# Side-chain swaps in a minibinder against glutamyl-tRNA amidotransferase

The target was glutamyl-tRNA amidotransferase from Candidatus Collierbacteria.

Target sequence: MTLFDQIKTDVTRAQKERNSGLLNVLRLLVSELKYKEIDSAGNLTDDLVVGVLQKEAKKRQESIDIYTKVGDSTRADAERYELEAINSYLPKMMTETEVEAEVDKIANTSSLRGGQLVGVAMGKLRGKADGGLVAKIVNQKYGK

Starting binder sequence: SGSEIEKLREKMWELIELLIKLLMSGGGSPRDRERREPQIETIVEALVQALKELAKEERSKRQ

Computed backbone of the complex, before any changes:
């Protein structure tokens, strides 16, 4: 069962349970994923689904930041609800300690350093870790 | 007070920069534009309120 199939199943469940808040979020996600499916000639992999969800999550985080800055807590909370729903389908993000362990592993097995190590580590940890955190750790420990 | 006027000016500049960023982002899907509408609206409301407070503080200062 693909991630897209899971999200579509959850739409049906939210509708039956009359969870209108969740239903609204999930219907938006399904709509975005259908556009992505057409754009990818019907080849919608779980990796592509994760990419769409990450983009949608980023939009909610940006909205939260705006509403928080202007003191509109009602709208910020509504965006936070949507963000939590989207995040429930995304891989858990790695901690700094976990990223450091993986970077160390890559560096030790490959002997890569500097920008080459950044590139390989970012590629390997895409979708699992913050890219800024990956670059920071590589630059601190393996920058030369 | 002078400190309140400075704080209001700093807040207004922050809001203006944020508004310009949203307006300059341009384009996007109809959904992206729909999401930006309430963001712009709330920023404008905050700017109007800050302007009102600034005018009030300036009048108080000029007694």
């Amino acid at each position: 069962m693909t991630l897209f199939d899971q999200i579509k199943t959850d739409v049906t469940r939210a509708q039956k349970e009359r969870n209108s808040g969740l239903l609204n979020v999930l219907r938006l996600l399904v709509s975005e994923l259908k556009y992505k499916e057409i754009d990818s000639a019907g080849n919608l992999t779980d990796d592509l689904v994760v990419g769409v969800l990450q983009k949608e999550a980023k939009k909610r985080q940006e909205s939260i930041d705006i509403y928080t800055k202007v003191g509109d807590s009602t709208r910020a909370d509504a965006e936070r609800y949507e963000l939590e729903a989207i995040n429930s389908y995304l891989p858990k993000m790695m901690t700094e300690t976990e990223v450091e362990a993986e970077v160390d592993k890559i560096a030790n097995t490959s002997s890569l350093r500097g920008g080459q190590l950044v590139g390989v580590a970012m590629g390997k940890l895409r979708g699992k870790a913050d890219g800024g955190l990956v670059a920071k750790i590589v630059n601190q420990k393996y920058g030369k | 007070s002078g400190s309140e006027i400075e704080k209001l000016r700093e807040k207004m500049w922050e809001l203006i920069e944020l508004l310009i960023k949203l307006l300059m982002s341009g384009g996007g899907s109809p959904r992206d534009r729909e999401r930006r509408e309430p963001q712009i609206e709330t920023i404008v409301e905050a700017l109007v309120q800050a302007l009102k407070e600034l005018a009030k503080e300036e009048r108080s200062k000029r007694q």

All structures and effects on binding described here were computed, not measured.

## Round 1: R to L at position 31, Q to I at 39, A to M at 46

Three swaps put hydrophobic side chains on the binder's second helix. R31 had touched target L28, hydrogen-bonded to S31 and formed a salt bridge with E32. Binder Q39 had hydrogen-bonded to target S63 and rested against I66 and Y67, with a backbone hydrogen bond to the latter. Binder A46 had touched target V70.

The combination was predicted to impair binding, so the starting design remained the running best. The variant could not be placed reliably on the target. Lost polar contacts may have contributed, but no single swap could be blamed.

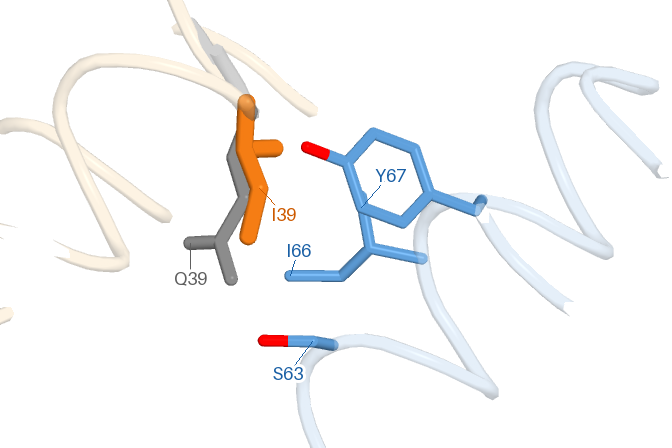
Q to I at position 39 near target S63, I66 and Y67, with the old side chain gray, the new one orange and target residues blue. The close-ups each come from a single predicted structure, whose polar contacts are dashed; some don't hold up in repeat predictions, and the text doesn't count them.

## Round 2: L to V at position 15, L to M at 18, L to F at 22

These leucines lay on the binder's first helix. L15 had grazed target V70, while L18 and L22 had both leaned against target I66.

The modelled interface deteriorated sharply, and the swaps were dropped. No dependable binding arrangement emerged. Since all three replacements were hydrophobic, shape probably mattered on this face as well as greasiness.

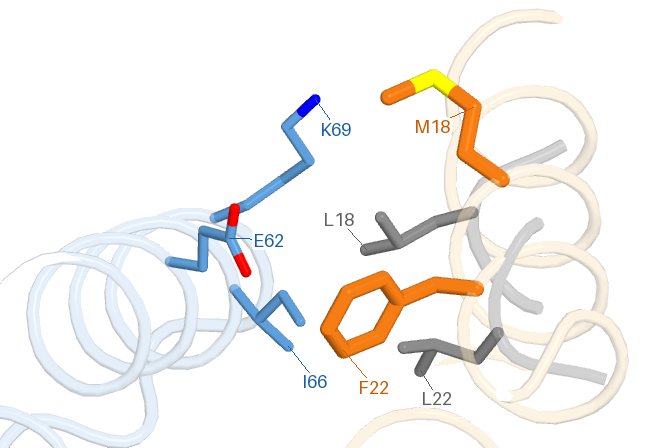
L to F at position 22 and L to M at 18, overlaid on the earlier pose near target E62, I66 and K69.

## Round 3: W to D at position 13, R to G at 31, I to T at 43

Binder W13 had made no lasting contact with the target. R31 had reached target L28, S31 and E32, and binder I43 had sat against target I66.

These swaps were computed to be highly unfavorable and were discarded. The binder's position became uncertain. Glycine removed the side chain at 31 and threonine made 43 more polar, while losing tryptophan might have disturbed the binder's own fold.

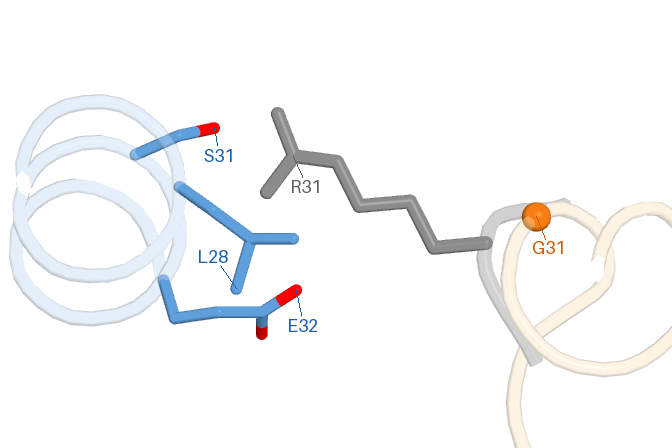
R to G at position 31, overlaid on the earlier pose near target L28, S31 and E32.

## Round 4: R to H at position 31, E to Q at 41, A to P at 46

Binder R31 and E41 had formed salt bridges with target E32 and R75, respectively, and binder A46 had touched target V70.

The set was expected to hurt binding badly, leaving the running best unchanged. There was no trustworthy complex to inspect. Plausible causes included the loss of charge pairing and the proline, which lacks the backbone hydrogen that helps hold a helix together.

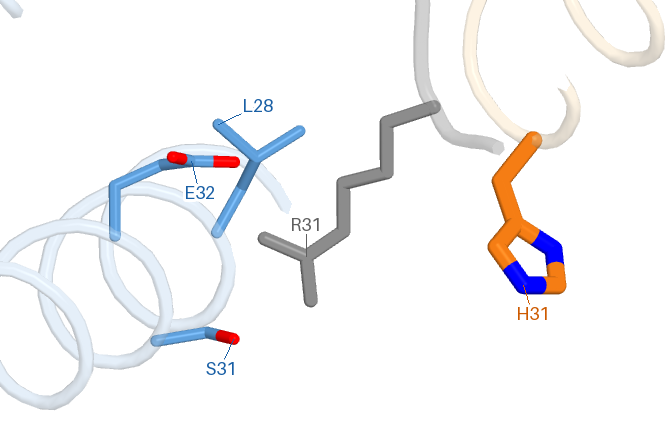
R to H at position 31, overlaid on the earlier pose near target L28, S31 and E32.

## Round 5: Q to L at position 39

This lone swap replaced the binder glutamine that had hydrogen-bonded to target S63 and lain against I66 and Y67.

Leucine was predicted to impair binding and was not kept. Its contacts could not be established. Because its side chain cannot form hydrogen bonds, the starting design may have depended on a polar contact here to settle into place.

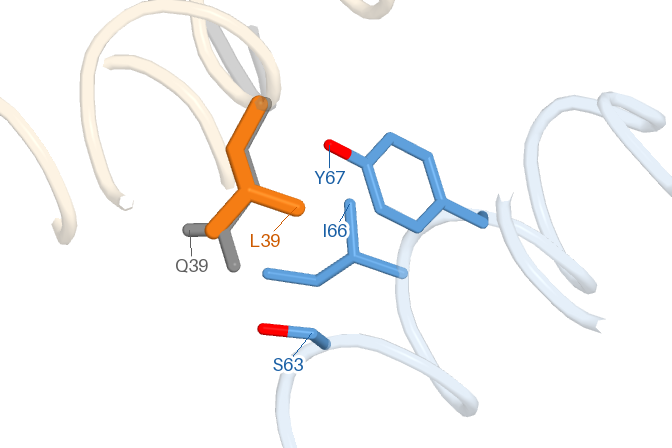
Q to L at position 39 beside target S63, I66 and Y67.

## Round 6: T to A at position 42, Q to R at 49, R to A at 62

On the binder's second helix, T42 had touched target Y67 and V70 and hydrogen-bonded to D72. Binder Q49 and R62 had lacked steady partners on the target.

The modelled interface improved, and this variant became the running best. A42 retained contact with target Y67, while R49 formed a hydrogen bond to the backbone of target V70. The long arginine may have helped by extending the interface, although the three swaps were never tested separately.

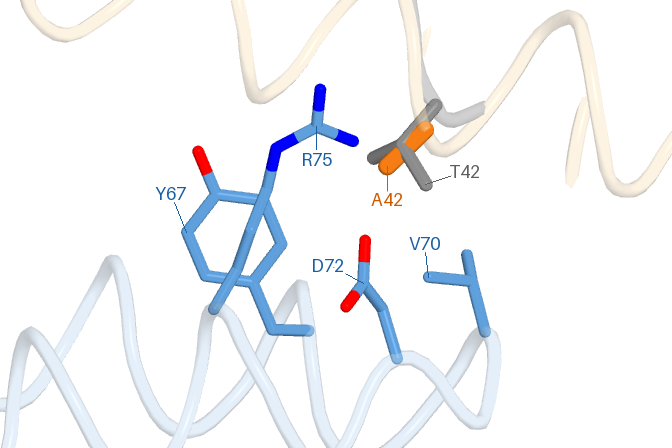
T to A at position 42 beside target Y67, V70, D72 and R75.

## Round 7: L to W at position 22

In the new running best, binder L22 had still rested against target I66.

Tryptophan was computed to be strongly unfavorable, so leucine stayed. The variant had no reliable placement. A likely explanation was that the large, rigid ring did not fit where leucine had.

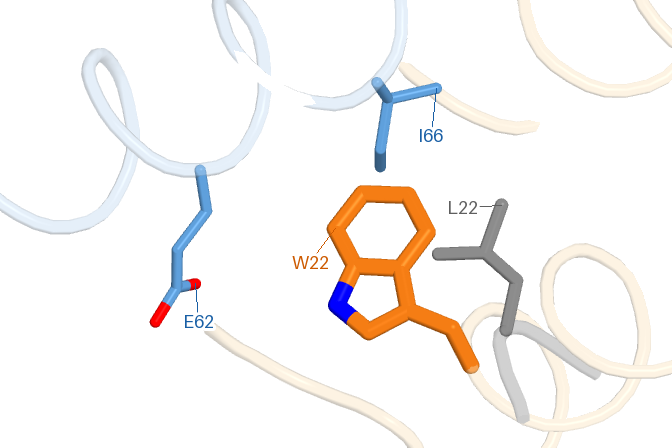
L to W at position 22, overlaid on the earlier pose near target E62 and I66.

## Round 8: L to W at position 22, P to Q at 38, E to D at 41

Binder L22 had contacted target I66. Binder P38 had leaned on target R75, with which E41 had formed a salt bridge.

The trio was predicted to impair binding severely and was set aside, again without a credible complex. Tryptophan alone had been enough for a large predicted loss, so little could be learned about the other two swaps.

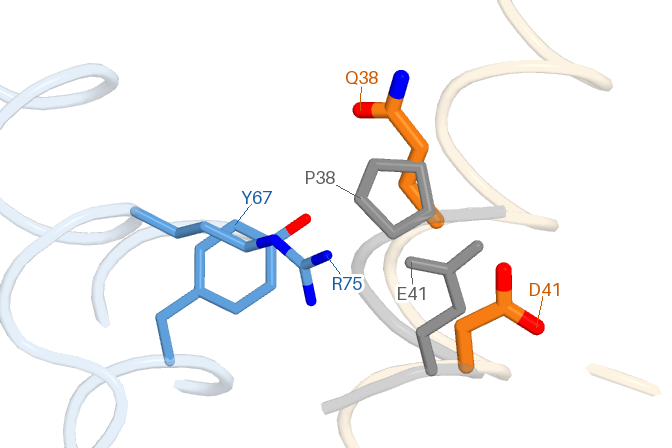
P to Q at position 38 and E to D at 41 beside target Y67 and R75.

## Round 9: Q to N at position 39

This swap kept the amide of binder Q39, which had met target S63, I66 and Y67, but shortened the side chain by one carbon.

The change was expected to hurt and was not carried forward. N39 hydrogen-bonded to target S63 and Y67 and touched S63 and I66. Binder R35 gained contacts with target K59 and S63, but binder R31 and P38 lost their packing against target L28 and R75, respectively. The shorter side chain may have reached its partners at the cost of the fit elsewhere.

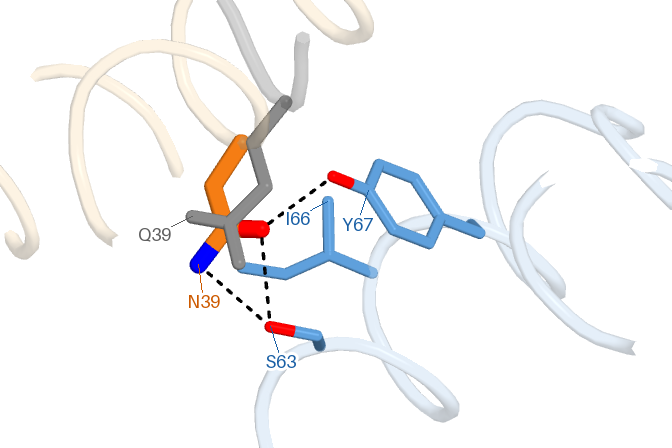
Q to N at position 39 beside target S63, I66 and Y67.

## Round 10: R to K at position 35

Binder R35 had formed salt bridges with target E79 and E82 while lying against target R60, despite their shared positive charge.

With lysine, the modelled interface deteriorated, and arginine was retained. K35 kept the bridge to E79 but lost the one to E82, along with the packing against R60. Both K35 and binder R31 now sat near the charge of R60. Arginine's broad charged group probably spanned the target's acidic pair better than lysine's compact tip.

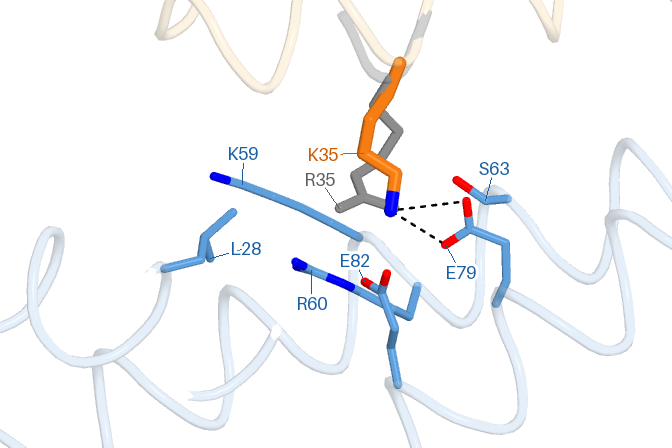
R to K at position 35 beside target L28, K59, R60, S63, E79 and E82.

## Round 11: L to N at position 22, Q to W at 39, A to Y at 42

Binder L22 had touched target I66, Q39 had met target S63, I66 and Y67, and A42 had sat against target Y67.

Together the swaps were computed to be very unfavorable, and none was kept. How this variant would sit was unclear. Two large aromatics may have crowded the interface, while asparagine was probably a poor partner for hydrophobic I66.

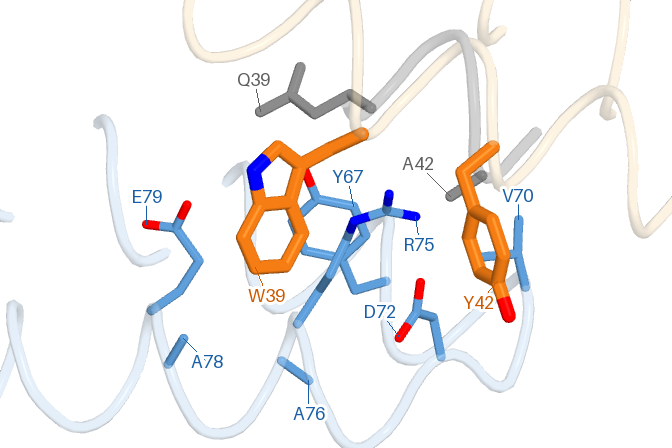
Q to W at position 39 and A to Y at 42, overlaid on the earlier pose near target Y67, V70, D72, R75 and E79.

## Round 12: P to R at position 38

P38, within the binder's second helix, had rested against target R75.

Arginine was predicted to improve binding and joined the running best. R38 only brushed target Y67 and R75, so the contacts did not explain the gain. Removing a proline may instead have steadied the helix that carried most of the interface.

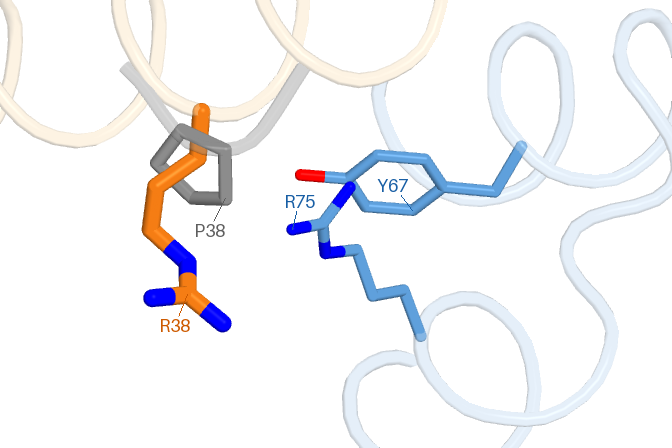
P to R at position 38 beside target Y67 and R75.

## Round 13: E to A at position 14, R to N at 31, E to P at 41

Binder E14, R31 and E41 had formed salt bridges with target K69, E32 and R75, respectively. R31 had also contacted target L28 and S31.

The modelled interface deteriorated greatly, and the running best stood. A14 and P41 had no stable target contacts, while N31 touched target L28 and hydrogen-bonded to E32. New contacts from binder S29, D32 and I43 apparently could not offset the lost salt bridges, a possible proline distortion, or both.

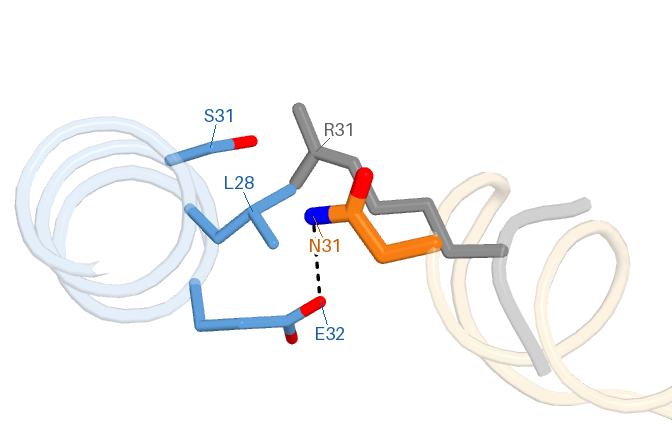
R to N at position 31 beside target L28, S31 and E32.

## Round 14: Q to L at position 39

This swap returned in a binder now carrying R38, A42, R49 and A62. Q39 had hydrogen-bonded to target S63 and touched I66 and Y67.

Predicted binding was essentially unchanged, and glutamine stayed. L39 nestled against all three target residues without the hydrogen bond. Compared with round 5, the intervening swaps may have made that bond less necessary, illustrating how a swap's effect can depend on the surrounding sequence.

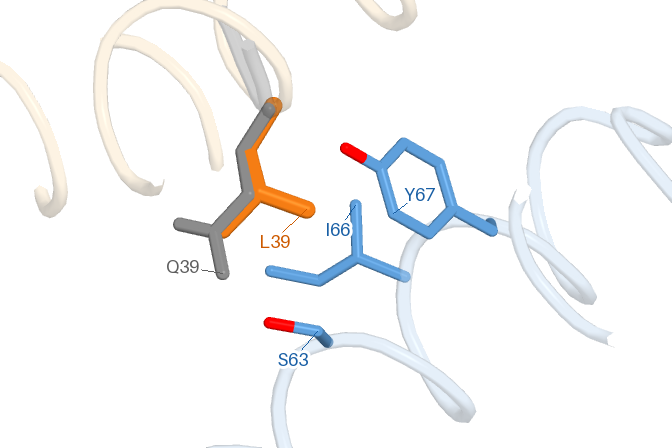
Q to L at position 39 beside target S63, I66 and Y67.

## Round 15: A to G at position 42, E to D at 45, R to N at 49

Binder A42 had touched target Y67, and E45 had formed a salt bridge with target R75 while near the like-charged D72. Binder R49 had bonded to the backbone of target V70.

Shortening all three was expected to hurt substantially, and the variant was dropped. G42 merely grazed target V70 and R75, while D45 and N49 made no persistent target contacts. Insufficient reach was a likely cause, perhaps compounded by glycine loosening the helix.

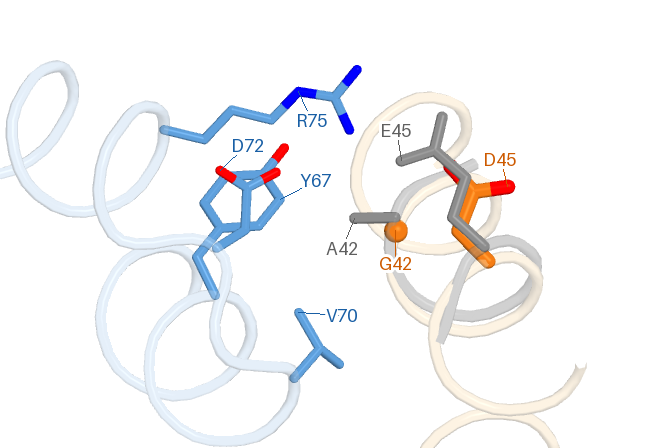
A to G at position 42 and E to D at 45 beside target Y67, V70, D72 and R75.

## Round 16: Q to E at position 39

Binder Q39, which had hydrogen-bonded to target S63 and touched I66 and Y67, gave way to a negatively charged side chain of similar shape.

The swap was computed to be favorable and entered the running best. E39 preserved those contacts and also pressed against S63. Binder R35 gained a hydrogen bond to target S63, and binder A42 gained contact with target R75. Glutamate kept the reach that asparagine lacked, and its charge may have helped organize nearby arginines, although it formed no salt bridge with the target.

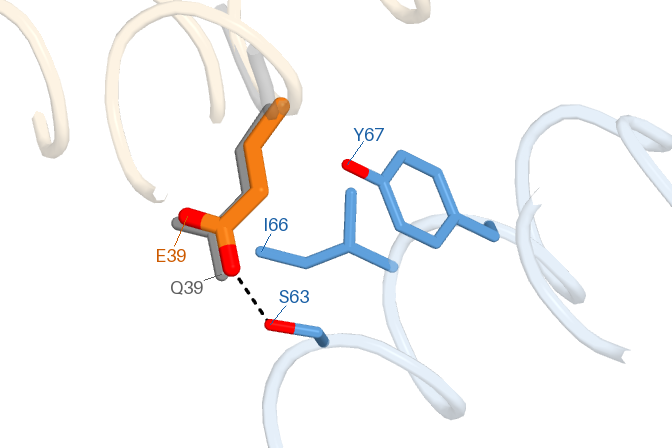
Q to E at position 39 beside target S63, I66 and Y67.

## Round 17: E to K at position 10, S to R at 25, I to S at 43

Neither E10 in the binder's first helix nor S25 in its loop had steadily touched the target. Binder I43 had lain against target I66.

These swaps were predicted to impair binding greatly and were discarded. No reliable arrangement was found. Loss of hydrophobic contact at 43 was a plausible cause, as in round 3, but neither round isolated it.

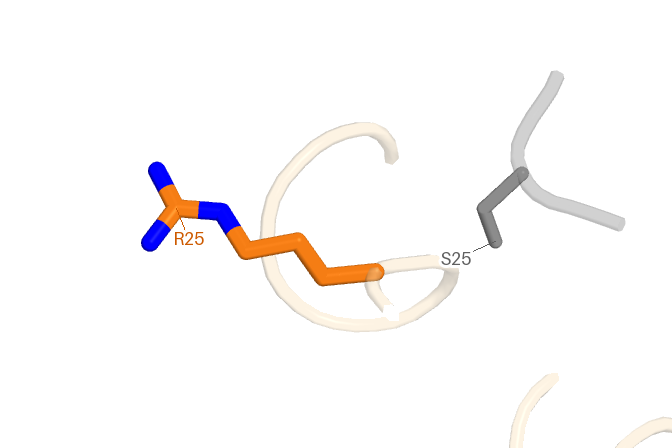
S to R at position 25, overlaid on the earlier pose, with no target residue close enough to draw.

## The resulting design and what the target wants

The overall best came from round 16 and was predicted to bind far better than the start, with a confidently modelled interface. It carried P to R at position 38, Q to E at 39, T to A at 42, Q to R at 49 and R to A at 62.

Final binder sequence: SGSEIEKLREKMWELIELLIKLLMSGGGSPRDRERREREIEAIVEALVRALKELAKEERSKAQ

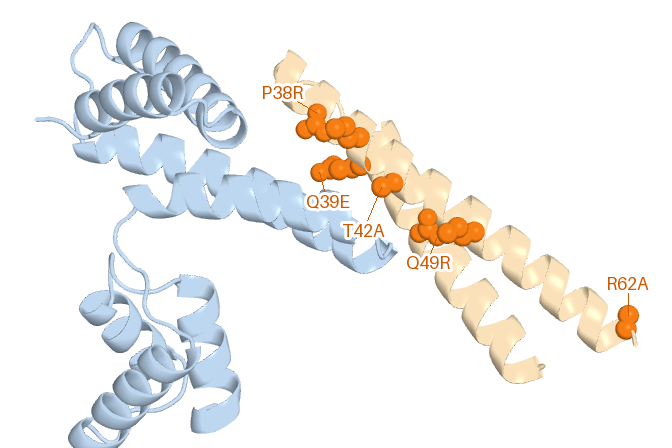
The whole final complex, with the target pale blue, the binder pale orange and side chains that differ from the start as orange spheres.

The predictions favored aliphatic side chains over the target's hydrophobic patch: binder L18, L22 and I43 against target I66, and small alanines at 42 and 46 against target Y67 and V70. At binder position 39 they favored glutamate, which combined packing with a hydrogen bond to target S63, and at 38 they preferred arginine to proline.

Around that patch, the favored design matched charges. Binder R35 paired with target E79 and E82, binder D32 with target K59, and binder E41 and E45 with target R75. Long arginines at 31 and 49 reached target L28 and the backbone of V70.

Single swaps argued against tryptophan at 22, lysine at 35 and asparagine at 39, while leucine at 39 was neutral at best. Less certainly, because the swaps came in groups, the predictions disfavored new prolines or glycines in the second helix, polar residues facing target I66, large aromatics at 39 and 42, and shortening or neutralizing the charged side chains that reached the target.